# Changing a minibinder against a DUF3576 protein

The target is a DUF3576 domain-containing protein from Gammaproteobacteria.

Target sequence: MNMIPSRLISSLLGSMLLLVLSGCGNEQAVILGPQYWEDLGFKVETRPSPPRVGMNEFIVIASRDEYKPGVGLVVMLRVNKNDKWRQAIQDGFTGVYRRAVRVDDPATQFLYVHVRRSKDEKDETVLVFPLNQKPATSS

Starting binder sequence: PSEEYELIDIYRRQAGRMSSSEYRSAFQNFKLAMAESGVSVTEDEFRRLLQADDEEMIKLMEELLNQ

Backbone model:
Amino acid sequence: MNMIPSRLISSLLGSMLLLVLSGCGNEQAVILGPQYWEDLGFKVETRPSPPRVGMNEFIVIASRDEYKPGVGLVVMLRVNKNDKWRQAIQDGFTGVYRRAVRVDDPATQFLYVHVRRSKDEKDETVLVFPLNQKPATSS
Amino acid sequence: PSEEYELIDIYRRQAGRMSSSEYRSAFQNFKLAMAESGVSVTEDEFRRLLQADDEEMIKLMEELLNQ
């Protein structure tokens, strides 16, 4: 068995691994928040990330104690002033509320998140998230 | 500017039961919302808005939004 074939195979695998690794990573994800209200914490992910002009899906993650689902909420989203509030829909009982909303200028606009308890209309707040927040640092 | 009045009304209804961290969040959120309208808000102004009756709140908001 000749060492030359083994070295050539290793070189090709090394080159393929470098090509895969040399693909630039995606832009760092932007996570908005956290913000806190009563016993709940709120983070917002966006798609695309970072937010861009046009339709953006906002993914509002409500939790207690960092991991327990923040269920039983009515979550309404808005970006543009004078636009209608758009309801974000929970997928199951996950504490994750999703809705696509139009963004005209992510450099200057905010996401407004109106939250109330589904059983108590007066138990409500509004959270305000700048859309131009710094990307989250990956570890 | 009805959105700014709605926002401050929500925080005014909470004012008697805010924790310190909730107060700080409400102030920060109100500051950001008013900054989007080109208005700078101090903490003293926010506290006055929370403590005012409805007539004084409207007067203070008019002064802020017209500056």

All structures and binding outcomes here are computed, not measured, and reflect how a prediction rates each mutant's interface.

## 1. L7->I, Q14->Y

In the binder's first helix, L7 rests against target V126, and Q14 hydrogen-bonds to target T125 and the E124 backbone. The mutant is a much poorer predicted binder than the starting design, which remains the parent. I7 touches target V126 and Y112, while Y14 lies against target W37. Losing the glutamine's hydrogen bonds may contribute, but neither change is tested alone.

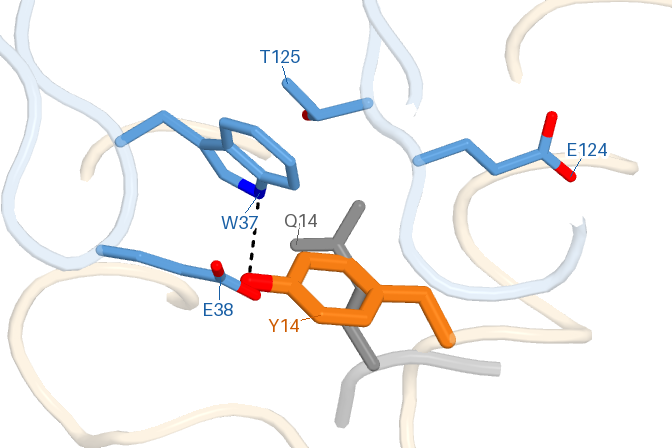
Q14->Y near target W37, E38, E124 and T125, with the old side chain gray, the new one orange and target residues blue. In every panel, a dashed line is a polar contact in that particular model; the description keeps to bonds found in a majority of the models.

## 2. L7->Q

The leucine against target V126 now becomes a polar residue. The modelled interface improves, and this mutant becomes the parent. Q7 still touches target V126, now joined by binder I10 and Y11, and binder E6 gains a hydrogen bond to target W85. The helix may settle more snugly, apparently outweighing the loss of binder Q14's hydrogen bonds.

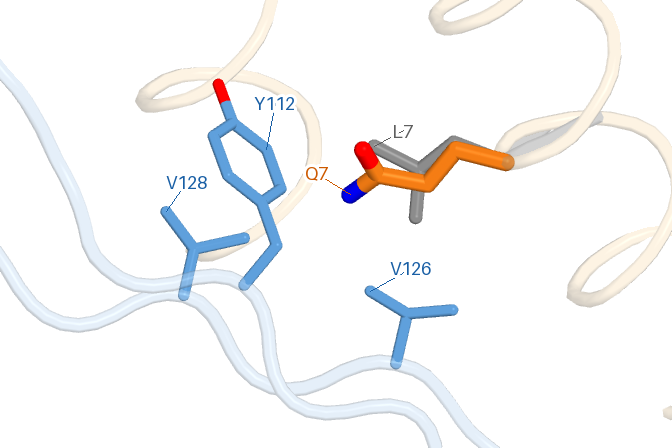
L7->Q beside target Y112, V126 and V128.

## 3. E22->T, N29->S

In the second helix, E22 hydrogen-bonds to the backbone of target E38, despite their like charges. N29 bonds to target Q35 and the V128 backbone, and touches target L127. The mutant comes out far behind in the prediction. It cannot be placed reliably on the target, so no contacts explain the loss.

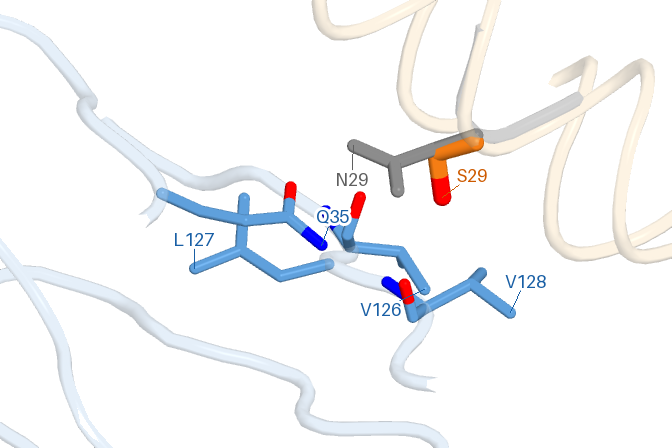
N29->S overlaid on the parent's pose, with target Q35, V126, L127 and V128.

## 4. R17->Y, S25->N

R17, in the binder's loop, leans on target D123, while second-helix S25 grazes target Q35, Y36 and L127. The modelled interface deteriorates sharply. The binding position becomes uncertain, and either change could be responsible.

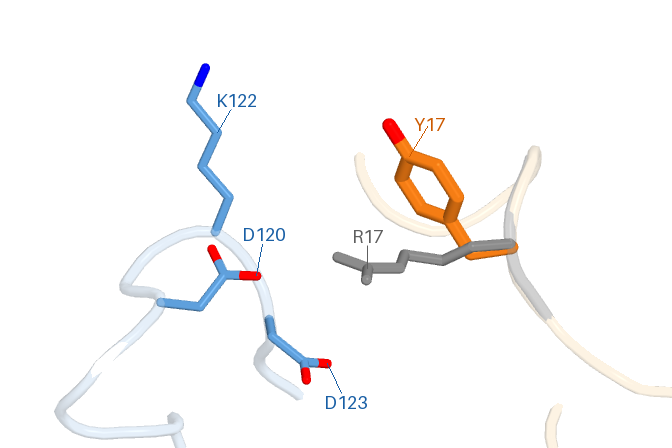
R17->Y overlaid on the parent's pose, near target D120, K122 and D123.

## 5. E3->Q, R17->Y, E22->K, E36->L

E3, early in the first helix, touches target R78 and K81; R17 and E22 meet target D123 and E38, respectively. E36, late in the second helix, lies against target F110 and hydrogen-bonds to target Y112. This is a far poorer predicted binder.

It docks differently: Q3 reaches target V128 and P130, and K22 forms a salt bridge with target D123, but Y17 and L36 find no lasting partners. Leucine cannot make the glutamate's hydrogen bond, which may be part of the cost.

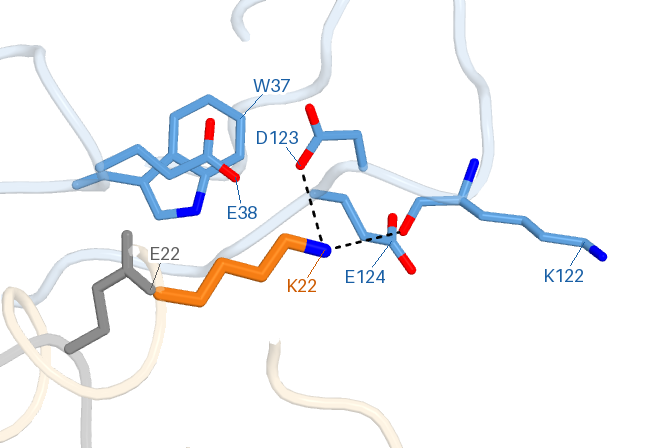
E22->K among target W37, E38, K122, D123 and E124.

## 6. E3->L, I10->W

E3 sits against target R78 and K81, and first-helix I10 against target H114, E124, T125 and V126. The prediction puts the mutant about level with the parent, which is kept. In an altered pose, L3 meets target F110, V128 and P130, and W10 meets target W85, Y112 and V126. New hydrophobic contacts may simply offset those given up.

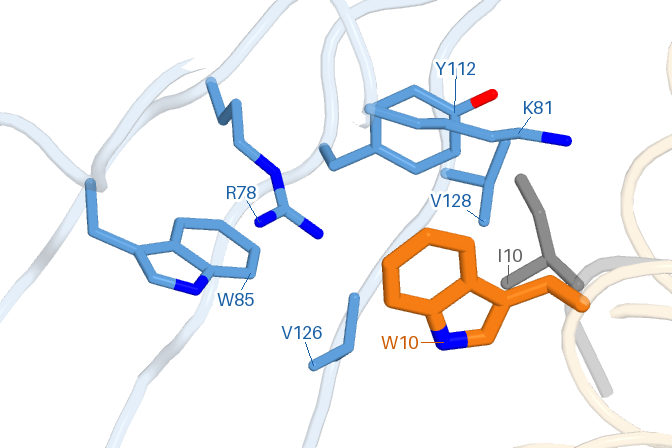
I10->W with the parent overlaid on the new pose, near target W85, Y112 and V126.

## 7. E3->Y, R17->H, E22->H, S25->L

These changes replace residues touching target R78, K81, D123 and E38, plus the serine near target Y36. The mutant falls far behind in the prediction. With no dependable binding position, the loss cannot be traced to any contact.

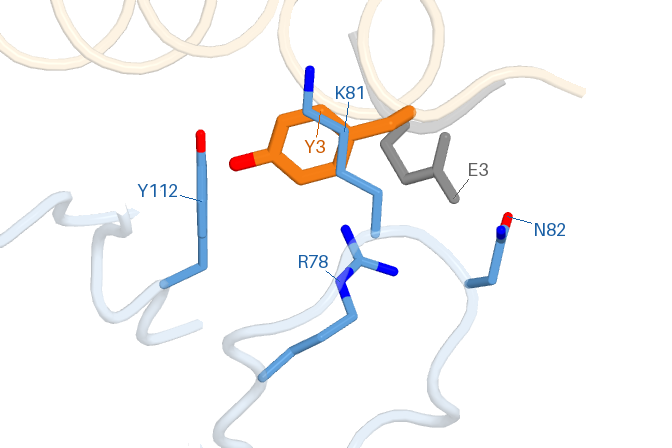
E3->Y overlaid on the parent's pose, beside target R78, K81, N82 and Y112.

## 8. S21->R, E22->T, L32->F, S37->A

Along the second helix, S21 has no regular partner, E22 adjoins target E38, L32 covers target F110, V128 and P130, and S37 hydrogen-bonds to target K81. The mutant is a better predicted binder, and all four changes carry forward.

R21 lies against target Y36 and forms a salt bridge with target E66. T22 touches target W37 and keeps the bond to the target's E38 backbone without bringing a like charge. F32 covers the same hydrophobic patch, while A37 loses contact. Elsewhere, binder Q14 bonds to target W37 and the E124 backbone, and binder E3 pairs with target R78. Better charge matching and fuller packing probably help, though their shares cannot be separated.

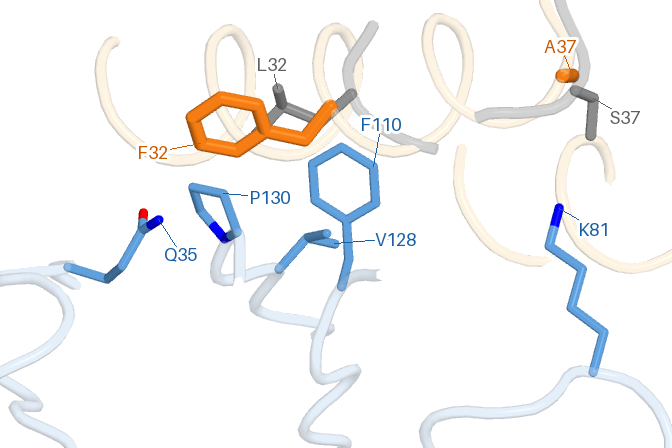
L32->F and S37->A with target Q35, K81, F110, V128 and P130.

## 9. E3->Y, I10->N, Q14->W, S25->L

In the new parent, E3 pairs with target R78, I10 touches target E124 and T125, Q14 hydrogen-bonds to target W37, E124 and T125, and S25 bonds to target Q35 and the Y36 backbone. The modelled interface deteriorates greatly. No reliable pose emerges; replacing hydrogen-bonding side chains with bulky hydrophobic ones is one possible cause.

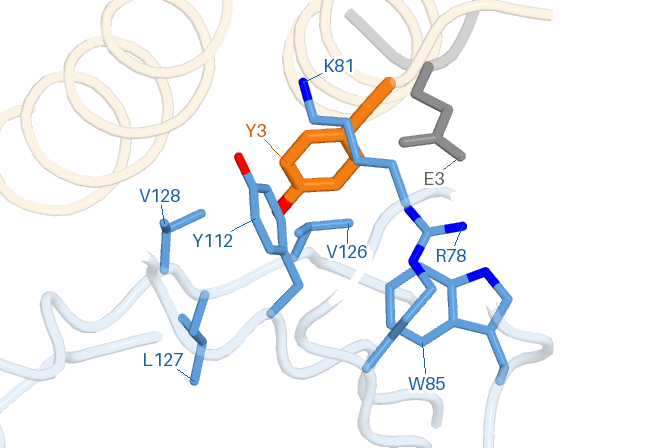
E3->Y overlaid on the parent's pose, with target residues including R78, K81, W85 and Y112.

## 10. E36->V

E36 rests on target F110 and Y112, hydrogen-bonding to the latter. The mutant comes out behind in the prediction. The binder shifts, and V36 makes no persistent contact. Valine has no side-chain oxygen to accept a bond from the tyrosine hydroxyl, which suggests that this aromatic spot needs a polar partner.

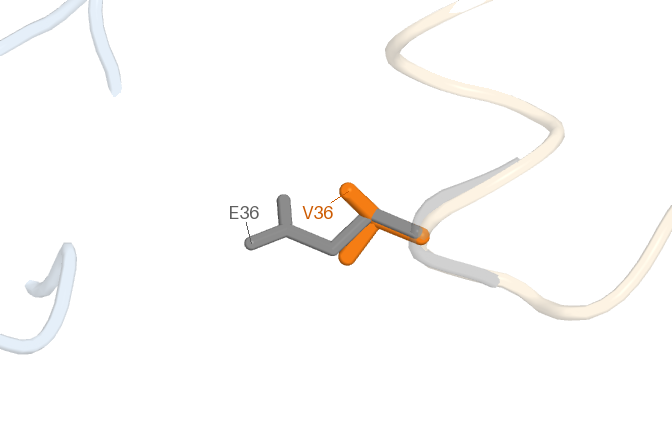
E36->V with the parent overlaid on the new pose and no target residue near enough to draw.

## 11. R21->F, F32->Q

R21 engages target Y36 and E66, and F32 covers target F110, V128 and P130. The result is a much poorer predicted binder. Its placement is uncertain, but removing a salt bridge and putting an amide on a hydrophobic patch could each be costly.

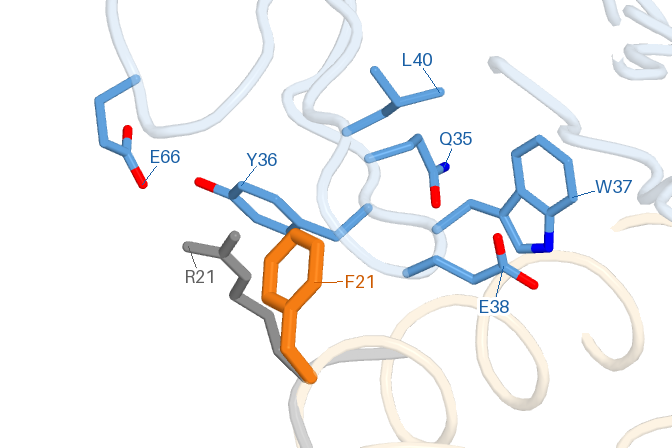
R21->F overlaid on the parent's pose, near target Y36, W37, E38 and E66.

## 12. E3->R, I10->V, S25->E, A33->V

E3 pairs with target R78, I10 touches target E124 and T125, S25 bonds to target Q35 and Y36, and second-helix A33 sits against target Y112. In the prediction, the mutant trails far behind. It has no trustworthy pose, so charge repulsion at binder position 3 and crowding at 25 or 33 remain guesses.

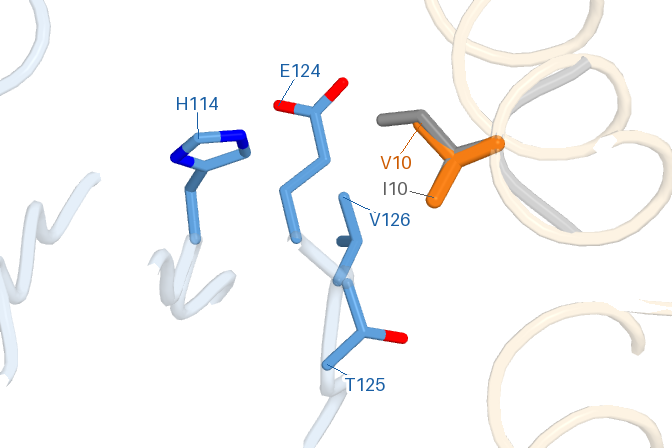
I10->V overlaid on the parent's pose, with target H114, E124, T125 and V126.

## 13. S25->A

This change removes only the hydroxyl of S25, which hydrogen-bonds to target Q35 and the Y36 backbone. The modelled interface deteriorates severely. A25 still touches target Y36, but those bonds vanish, as do the bond from binder Q14 to target W37 and the salt bridge from binder R21 to target E66. The hydroxyl seems to hold a wider polar network in place.

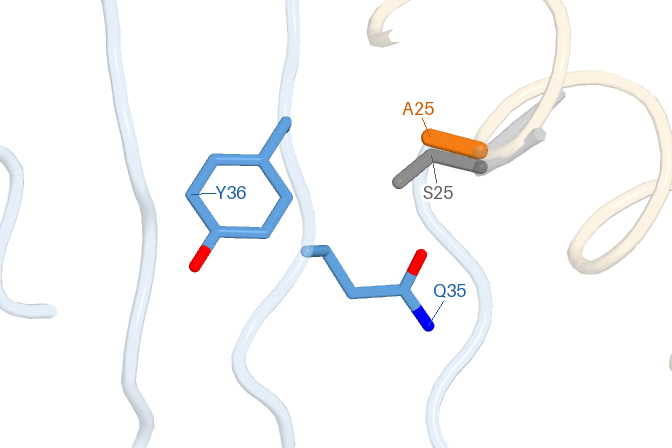
S25->A beside target Q35 and Y36.

## 14. E3->R, R21->E

Both changes reverse a charge in a salt bridge: E3 pairs with target R78, and R21 with target E66. The mutant is a far poorer predicted binder. No clear docking is found, plausibly because like charges would now face each other.

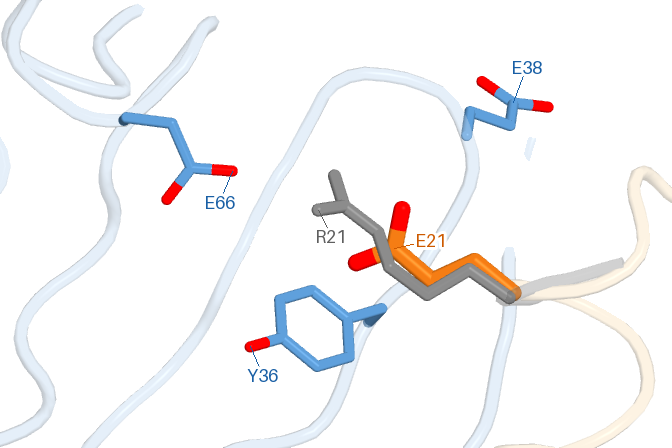
R21->E overlaid on the parent's pose, near target Y36, E38 and E66.

## 15. E3->D

The acid that pairs with target R78 and touches target K81 becomes one carbon shorter. The modelled interface is about as good as before, and the parent stays. D3 has no consistent partner, suggesting that this salt bridge contributes little.

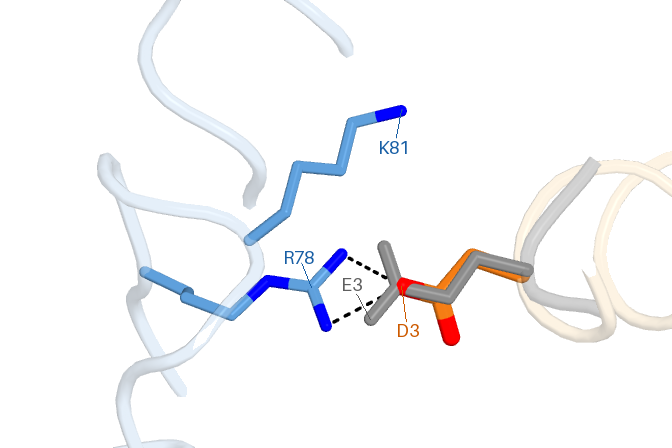
E3->D with target R78 and K81.

## 16. N29->S, E36->D

N29 bonds to target Q35 and the V128 backbone, and E36 to target Y112. The mutant comes out ahead in the prediction, and both changes are kept. S29 and D36 preserve those bonds and their packing, while binder S25 now also rests against target Q35. Shorter side chains may let the helix sit closer.

N29->S fared badly alongside E22->T in mutant 3, yet both are present here. The surrounding sequence appears to matter, though the contacts do not show how.

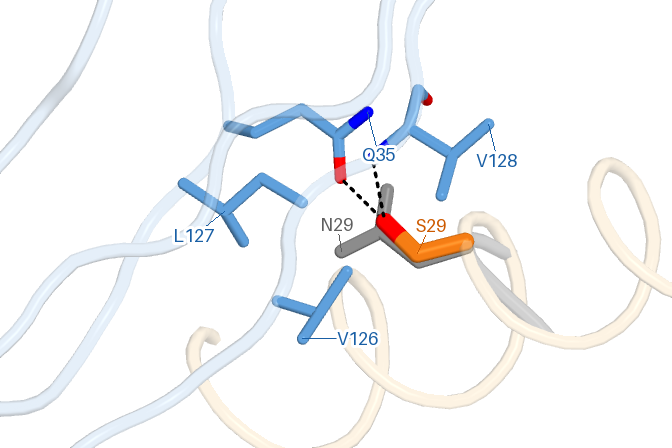
N29->S with target Q35, V126, L127 and V128.

## What this target wants

Mutant 16 is the best design overall and a far better predicted binder than the start, with a confidently modelled interface. It carries L7->Q, S21->R, E22->T, N29->S, L32->F, E36->D and S37->A.

Final sequence: PSEEYEQIDIYRRQAGRMSSRTYRSAFQSFKFAMADAGVSVTEDEFRRLLQADDEEMIKLMEELLNQ

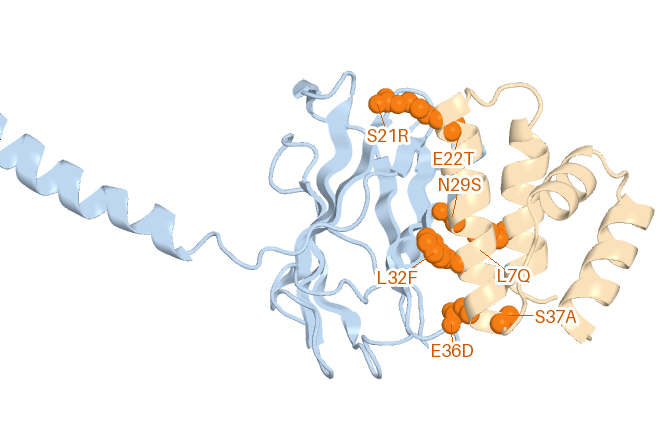
The final complex, with the target pale blue, the binder pale orange and side chains that differ from the start as orange spheres.

The predictions favor small hydrogen-bonding residues along the binder's second helix: T22, S25 and S29, facing the target backbone at E38, Y36 and V128. The evidence is most direct for S25. They also favor a positive charge at binder position 21 near target E66, a large hydrophobic residue at 32 over target F110, V128 and P130, and an acid at 36 for target Y112, although these gains came in combinations.

On the first helix, the predictions prefer glutamine to leucine at position 7, with binder I10, Y11, R13 and Q14 lining target E124 to V126. Position 3 is more forgiving. They argue against removing the hydroxyl at 25 or making 36 hydrophobic and, less certainly, against enlarging 25, making 14 aromatic, 21 acidic or 32 polar.